# A nanobody against a DUF5666 domain-containing protein, mutation by mutation

The surface this nanobody covered on its target, a DUF5666 domain-containing protein, was built around beta strands bearing exposed, largely hydrophobic side chains. Loops and short helical stretches bordered them, adding polar groups and backbone atoms available for hydrogen bonds.

Target sequence: MSLPNLDRLVATKGTKLVNDTTEVTATIAGIFVLEDTVFTSIKVSGTDAKSTYITTPATAIKAGALITGQGVLFSGVKLTSGSVNLILG

Starting nanobody (VHH, 123 residues): EVQLVESGGGLVQPGGSLRLSCAASGFTISDYLMSWVRQAPGKGLEWIGTILPDGETFYNPSLKSLVTISRDNSKNTLYLQMNSLRAEDTATYYCAAMSVITVKGGSPLPDYWGQGTTVTVSS

In silico complex, binder last:
């Protein structure tokens, strides 16, 4: 079995806490959910691509989840509610 | 063969402290996202915290002041220190090795789980 591609997801460029509804524009390697979180948007190249990564957009993503673009960096995130750490790329 | 074996659970009085261990074999824990998760009787899983390969730790904000995650890479062992325990901390505690996943439906699914160790907080 191939190992998961975890070696590319380390906090080499730091992390950023997001715990309000203000949109953050940054180069984002991953989104680590700290509290149950509902996303307004998850952007790739400036365009919302939330539905690619979250099947049920109105449902909170449980704390402890990690969301990655699997080789694609996110360009922005905005929350409806909750709290995440962005792993910057 | 991958194994995660938790230990250190038991009966503890309210206000007490406890240190749980998770011995890993079949893989190197510093290569994975290693997490502690708990399940109280009749409740769903609650994420406690995660240590990243570089050693950075993320915690559930509601538990952050009560818990500390550490590891000893020479023993391939993950630890959870818990302080100021309360009756609501009664649960089975699991360690887990998590791959990077695209989340669908809001449910985190680790690649490997331990068997769990039970902590009971009671006078």

Nothing was measured in a lab: the structures were predicted, and each effect was judged from the modelled interface. Residues are numbered sequentially along each chain, not by an antibody scheme.

At the start, the binder's framework Trp47 and its CDR2 residues Thr50 and Phe58 all lay against target Phe32. CDR1 reached target Leu3 and Leu66, while CDR3 extended from the target's N-terminal segment to its Tyr53 and Lys62. Every round mutated the best binder so far, called the baseline.

## Round 1: Glu56Leu

Glu56, in CDR2, only grazed target Thr15. In the computational screen, Glu56Leu was predicted to strengthen binding, and it became the baseline.

The leucine rested against target Thr15 and Ile87. Binder Leu52 also met target Phe32 and binder Phe58 met target Leu34, although binder Thr102 lost its hydrogen bond to target Gln70. A nonpolar side chain probably suited these strands better than a carboxylate, which is costly to remove from water.

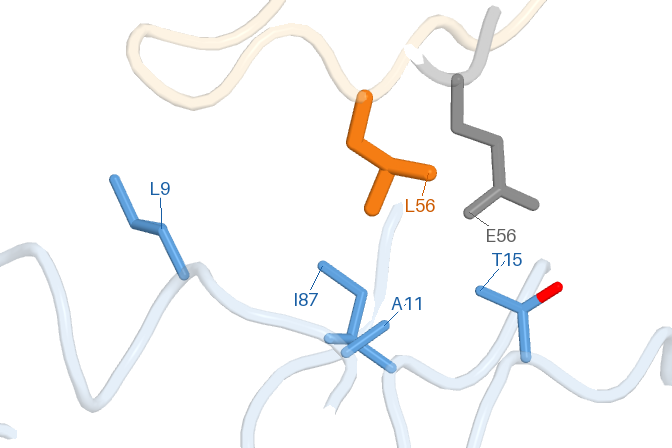
Glu56Leu, with the old side chain in gray, the new one in orange, and target Leu9, Ala11, Thr15 and Ile87 in blue. These views use one predicted model apiece and draw its polar contacts as dashes; the text follows the consensus of the predictions, so the two can differ.

## Round 2: Lys104Ile

Lys104, in CDR3, skimmed the target from Thr52 to Thr55. The Lys104Ile variant was predicted to bind about as tightly as the baseline and was not kept. Isoleucine merely brushed target Thr56, so it probably buried little of its hydrophobic surface.

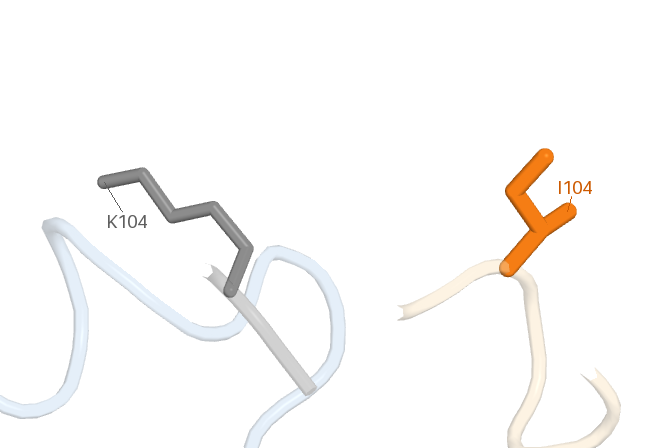
Lys104Ile, with the old binder laid onto the new pose and no target residue near enough to draw.

## Round 3: Tyr59Leu

Tyr59, in CDR2, made marginal contact with target Leu34. The Tyr59Leu variant's computed binding paralleled that of the baseline, which stayed in place.

Leucine touched the same residue just as lightly, suggesting that the ring had contributed little. Elsewhere, binder Val103 met target Ile61 and binder Gly106 formed a backbone hydrogen bond with target Lys62, while binder Leu52 left target Phe32.

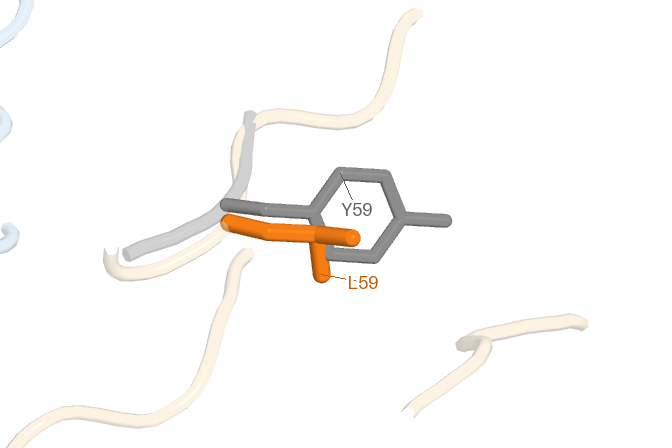
Tyr59Leu, with no target residue near enough to draw.

## Round 4: Val103Ile and Lys104Ala

In CDR3, Val103 leaned on target Gln70, and Lys104 skirted target Thr52 to Thr55. Together, Val103Ile and Lys104Ala were neutral for predicted affinity and were set aside. Ile103 lay against target Ala65 instead, and Ala104 grazed target Tyr53 and Thr55. The pair seemed to trade one modest contact for another.

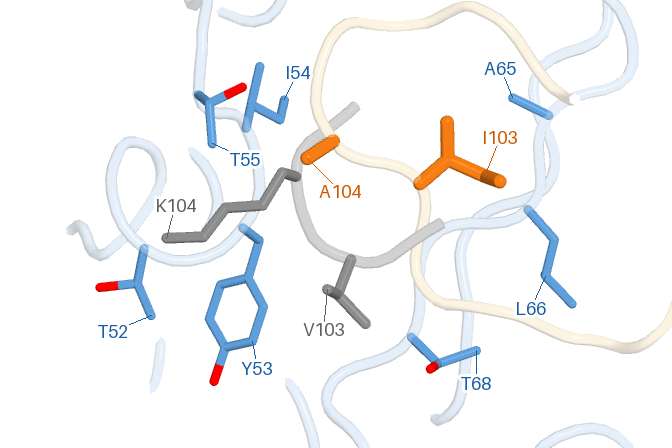
Val103Ile and Lys104Ala, with target Thr52 to Thr55, Ala65, Leu66 and Thr68.

## Round 5: Pro110Tyr

Pro110, late in CDR3, had no consistent contact with the target. Pro110Tyr was predicted to strengthen binding and joined Leu56 in the baseline.

Tyrosine found no steady partner either, so direct contacts did not explain the gain. Binder Met98 reached target Phe32 and binder Gly106 bonded to the backbone of target Lys62, while binder Leu52 and Leu56 lost target Phe32 and Ile87, respectively. Replacing a rigid proline may have let the loop settle differently.

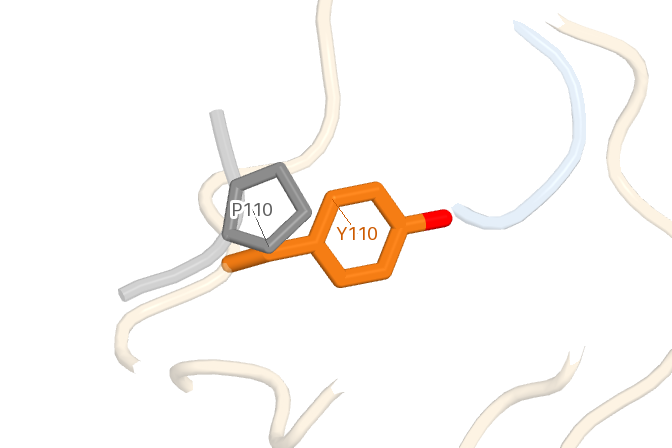
Pro110Tyr, with no target residue close enough to be shown.

## Round 6: Tyr32Met

The binder's Tyr32, in CDR1, lay against target Met1 and Leu3 and hydrogen-bonded to the Met1 backbone. The modelled Tyr32Met complex held about as tightly as the baseline, which was retained.

Methionine made no lasting contact. Binder Ile101 gained target Thr68, while binder Met98 and Val100 lost target Phe32 and Pro4, respectively. Chain ends are often mobile, which may be why the tyrosine's hold on the target's N-terminus was dispensable.

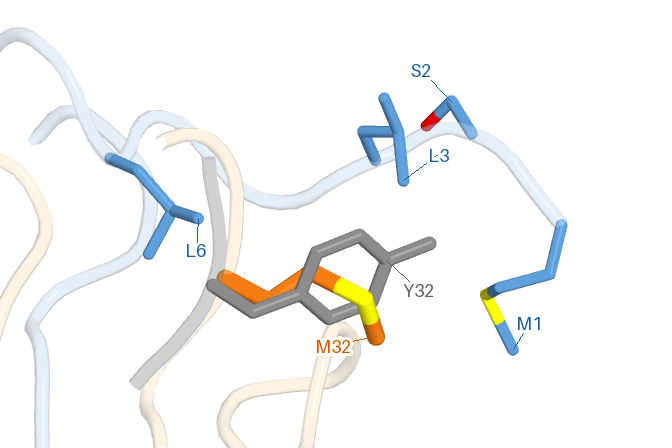
Tyr32Met, with target Met1, Ser2, Leu3 and Leu6.

## Round 7: Met98Thr and Ser107Asp

In CDR3, Met98 contacted target Phe32, Ala65 and Leu66, whereas Ser107 scarcely reached target Lys62. In predicted binding, the variant with Met98Thr and Ser107Asp outperformed the baseline, and both mutations were carried forward.

The pose shifted. Thr98 had no steady contact, but Asp107 lay against target Lys62 and hydrogen-bonded to its backbone. Binder Gly105 formed backbone hydrogen bonds with target Tyr53 and Thr55, and binder Leu52 returned to target Phe32. Binder Gly106 lost its bond to target Lys62, and binder Val100 left target Pro4.

Aspartate is a good hydrogen-bond acceptor and plausibly suited a lysine's neighborhood, while the smaller threonine may have allowed the shift. Neither mutation was tried alone, so neither could take the credit.

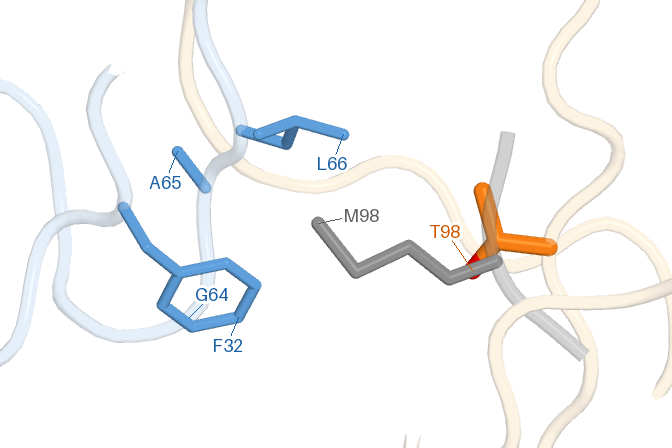
Met98Thr, with target Phe32, Gly64, Ala65 and Leu66.

## Round 8: Thr50Pro

Thr50, at the start of CDR2, sat against target Phe32. Thr50Pro greatly reduced predicted affinity and was rejected. The variant could not be placed reliably on the target, leaving no new contacts to interpret. Proline lacks a backbone NH and fits poorly within beta strands, so it may have distorted the support for CDR2.

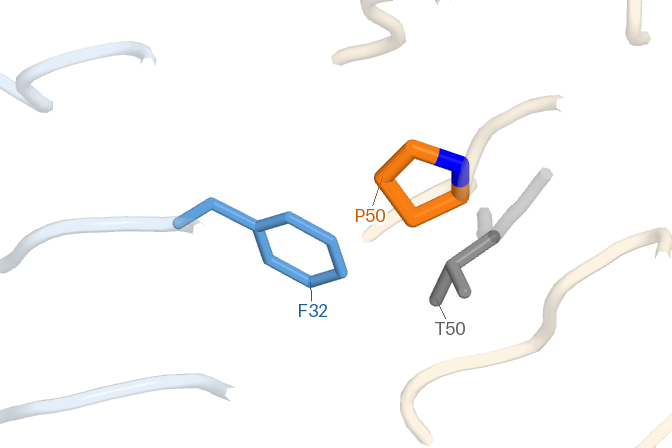
Thr50Pro, with target Phe32.

## Round 9: Thr102Arg and Gly105Ser

In CDR3, Thr102 brushed target Gln70, and the Gly105 backbone hydrogen-bonded to target Tyr53 and Thr55. Thr102Arg with Gly105Ser was predicted to leave binding essentially unchanged, so the baseline stood.

Arg102 bonded through its backbone to target Gln70. Ser105 preserved the glycine's bonds, added one to the backbone of target Leu66 and touched target Ile67, while binder Leu56 regained target Ile87. New hydrogen bonds replace bonds to water, which may explain the lack of net benefit.

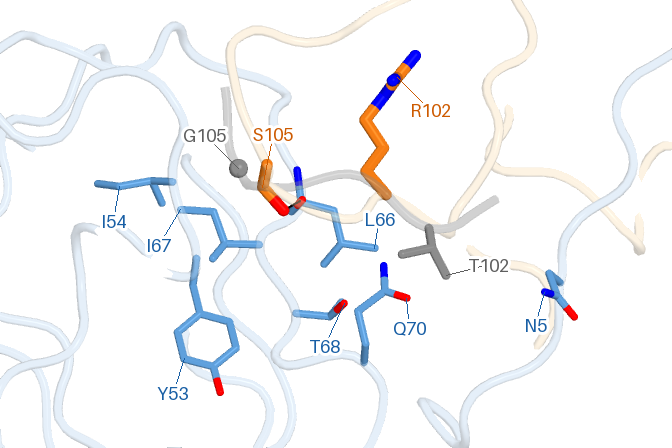
Thr102Arg and Gly105Ser, with target residues including Tyr53, Leu66, Ile67 and Gln70.

## Round 10: Asp54Asn

Asp54, in CDR2, lay at the fringe of target Leu9, Val10 and Ala11. The Asp54Asn variant was expected to bind as tightly as the baseline and was not adopted. Asparagine's amide can donate a hydrogen bond, and one formed to the backbone of target Leu9, perhaps in too exposed a spot to matter.

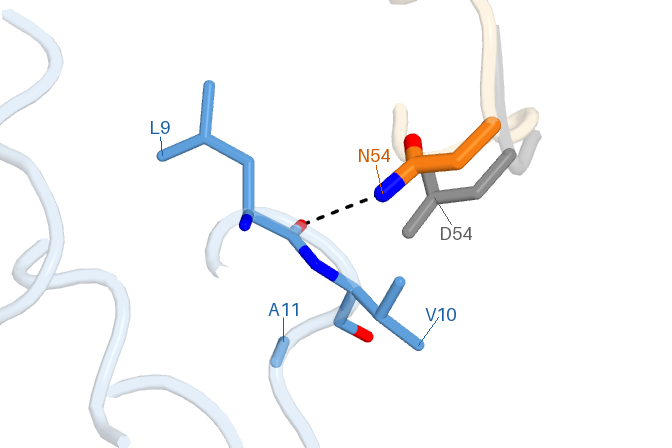
Asp54Asn, with target Leu9, Val10 and Ala11.

## Round 11: Lys104Ala

In this baseline, CDR3's Lys104 rested on target Thr52. Modelled binding of the Lys104Ala variant matched the baseline, which was kept. Alanine had no stable contact, binder Gly105 lost a hydrogen bond to target Thr55, and binder Leu56 picked up target Ile87. The lysine side chain apparently added little.

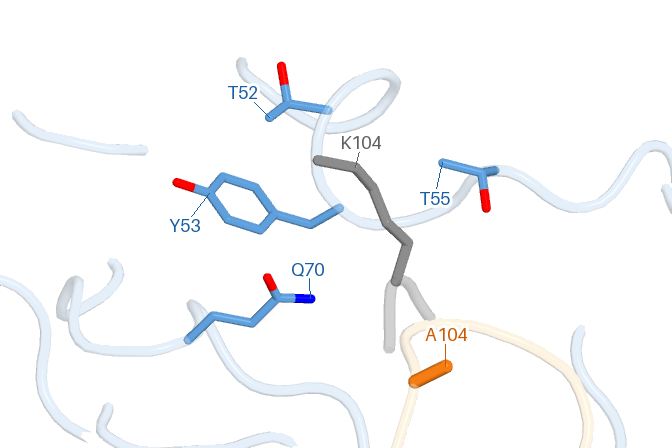
Lys104Ala, with target Thr52, Tyr53, Thr55 and Gln70.

## Round 12: Ile101Trp

Ile101, in CDR3, had no regular partner on the target. The Ile101Trp substitution was neutral with respect to computed affinity and was dropped. The indole did reach target Leu3 and Pro4, but as in round 6, contact near the N-terminus seemed to be worth little.

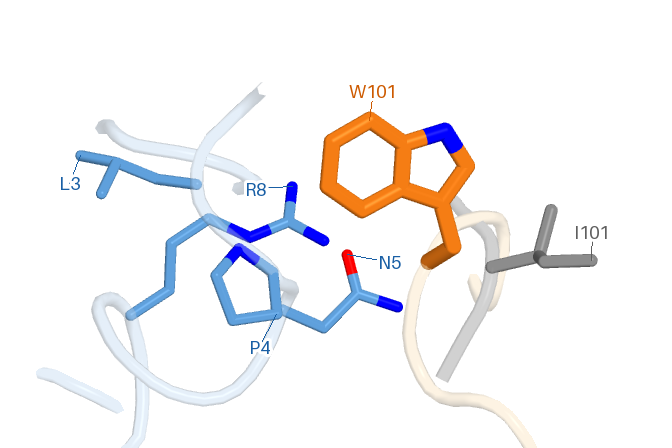
Ile101Trp, with target Leu3, Pro4, Asn5 and Arg8.

## Round 13: Leu52His and Leu56Tyr

In CDR2, Leu52 lay against target Phe32 and Leu56 against target Thr15. In the screen, Leu52His with Leu56Tyr was predicted to weaken binding severely, and the pair was discarded.

His52 contacted target Leu9 instead and hydrogen-bonded to its backbone. Tyr56 only skimmed target Thr12, Gly14 and Thr15, and binder Phe58 lost target Thr15. The more polar, rigid rings probably fitted this patch less well than the leucines, although the damage could not be assigned to either mutation.

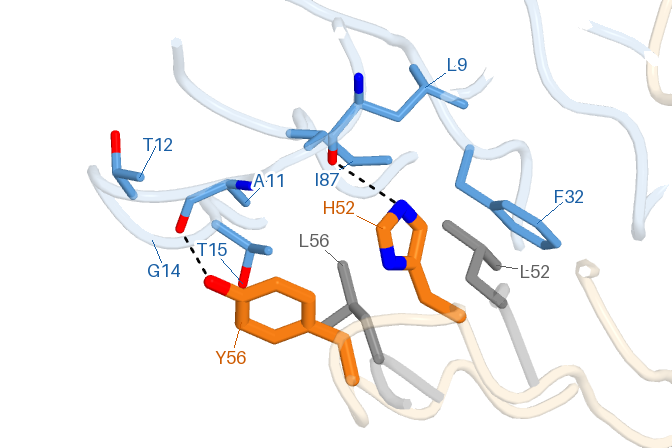
Leu52His and Leu56Tyr, with target residues including Leu9, Thr12, Gly14, Thr15 and Phe32.

## Round 14: Val100Trp

Val100, in CDR3, lightly touched target Leu6. The predicted Val100Trp complex was about as tight as the baseline and did not replace it.

Tryptophan lay across target Pro4 and Leu6, and binder Leu56 reached target Ile87, but binder Gly105 lost its backbone bond with target Tyr53. These changes may have cancelled, or each may have been minor.

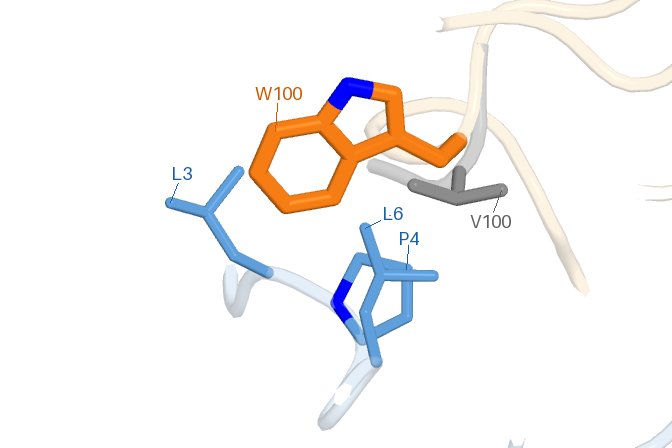
Val100Trp, with target Leu3, Pro4 and Leu6.

## Round 15: Phe58Trp

Phe58, in CDR2, nestled among target Thr15, Phe32, Leu34, Asn85 and Ile87. The Phe58Trp variant underperformed the baseline in predicted binding, so phenylalanine stayed.

Tryptophan kept those partners except Leu34. Around it, binder Leu52 moved from target Phe32 to Val10, binder Leu56 lost target Thr15, and binder Gly105 lost its bond with target Tyr53. The larger ring probably crowded a site that was already well filled.

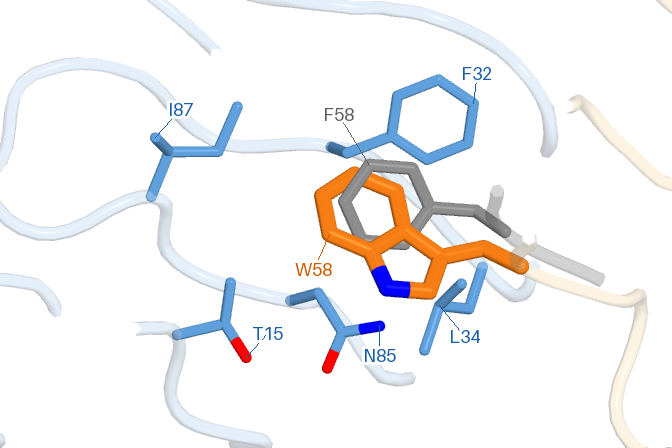
Phe58Trp, with target Thr15, Phe32, Leu34, Asn85 and Ile87.

## Round 16: Lys104Gly

Lys104Gly removed the CDR3 side chain that rested on target Thr52. The substitution was neutral for predicted affinity and was not retained. The glycine backbone hydrogen-bonded with target Ile54 and Thr55, but the cost of ordering a more flexible loop may have offset any gain.

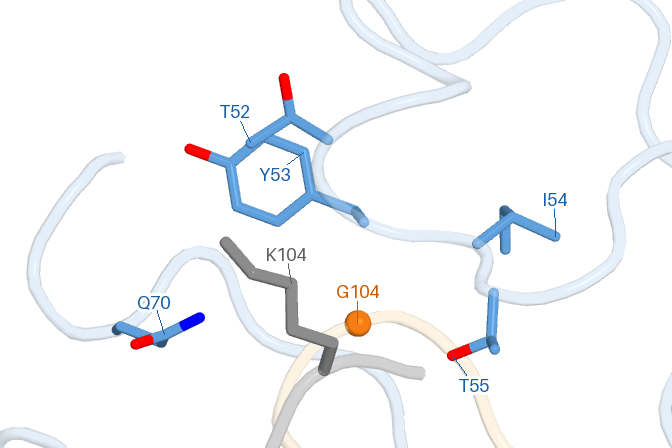
Lys104Gly, with target Thr52 to Thr55 and Gln70.

## Round 17: Lys104Thr

Lys104Thr put a short, branched residue in place of the same lysine beside target Thr52. It was predicted to leave binding unchanged, and the baseline stood. Threonine made only glancing contact with target Leu66 and Gln70, consistent with a position where side-chain identity mattered little.

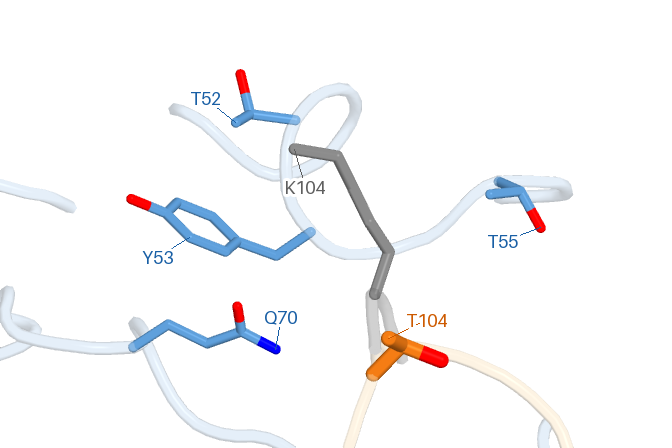
Lys104Thr, with target Thr52, Tyr53, Thr55 and Gln70.

## Round 18: Phe58Ile

Phe58Ile replaced the CDR2 ring that contacted target Thr15, Phe32, Leu34, Asn85 and Ile87. The variant was predicted to bind far less tightly than the baseline and was rejected.

Isoleucine held only target Phe32 and Ile87. Binder Leu52 moved from target Phe32 to Ile87, and binder Asp54 gained hydrogen bonds to target Thr12. Binder Pro61 lost target Glu35, and binder Gly105 lost its bond to the target's Thr55 backbone. A smaller, branched side chain apparently could not span the surface that the flat ring had covered.

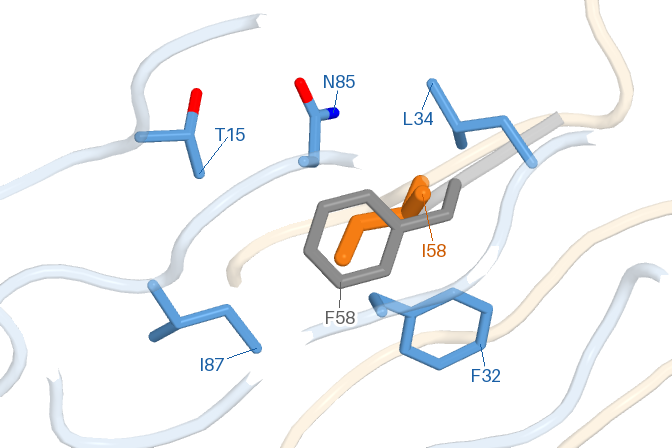
Phe58Ile, with target Thr15, Phe32, Leu34, Asn85 and Ile87.

## The final design: Glu56Leu, Met98Thr, Ser107Asp and Pro110Tyr

The baseline established in round 7 was the best design overall. Its predicted binding was far better than that of the starting nanobody, and its interface was modelled with confidence.

Final sequence: EVQLVESGGGLVQPGGSLRLSCAASGFTISDYLMSWVRQAPGKGLEWIGTILPDGLTFYNPSLKSLVTISRDNSKNTLYLQMNSLRAEDTATYYCAATSVITVKGGDPLYDYWGQGTTVTVSS

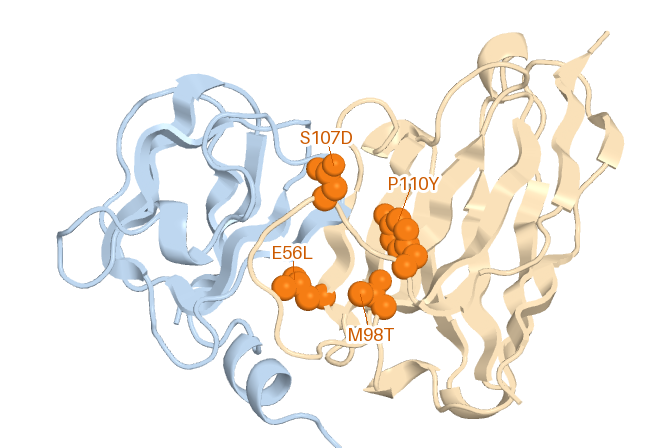
The whole final complex, with the target in pale blue, the binder in pale orange and the side chains that differ from the start as orange spheres.

## What this target wants from a binder

The predictions favored closely fitted, mostly nonpolar cover over target Phe32, Leu34, Thr15 and Ile87. Binder position 58 did best with phenylalanine, since tryptophan was worse and isoleucine much worse. Leucine was preferred to glutamate at 56, alongside Leu52 and Thr50. Framework Trp47 and Pro61 also contacted this region but were never varied.

In CDR3, the predictions favored Tyr110, probably for an indirect effect, and Thr98 together with Asp107. In that arrangement, the aspartate engaged target Lys62 and the binder's Gly105 backbone paired with target Tyr53 and Thr55. Binder position 104 tolerated every residue tried, and extra contacts near the target's N-terminus brought no predicted gain.

The predictions argued against proline at binder position 50, a larger or smaller hydrophobic residue in place of Phe58, and the combination of His52 with Tyr56. They favored preserving the fit around target Phe32 over adding contacts at the edges of the interface.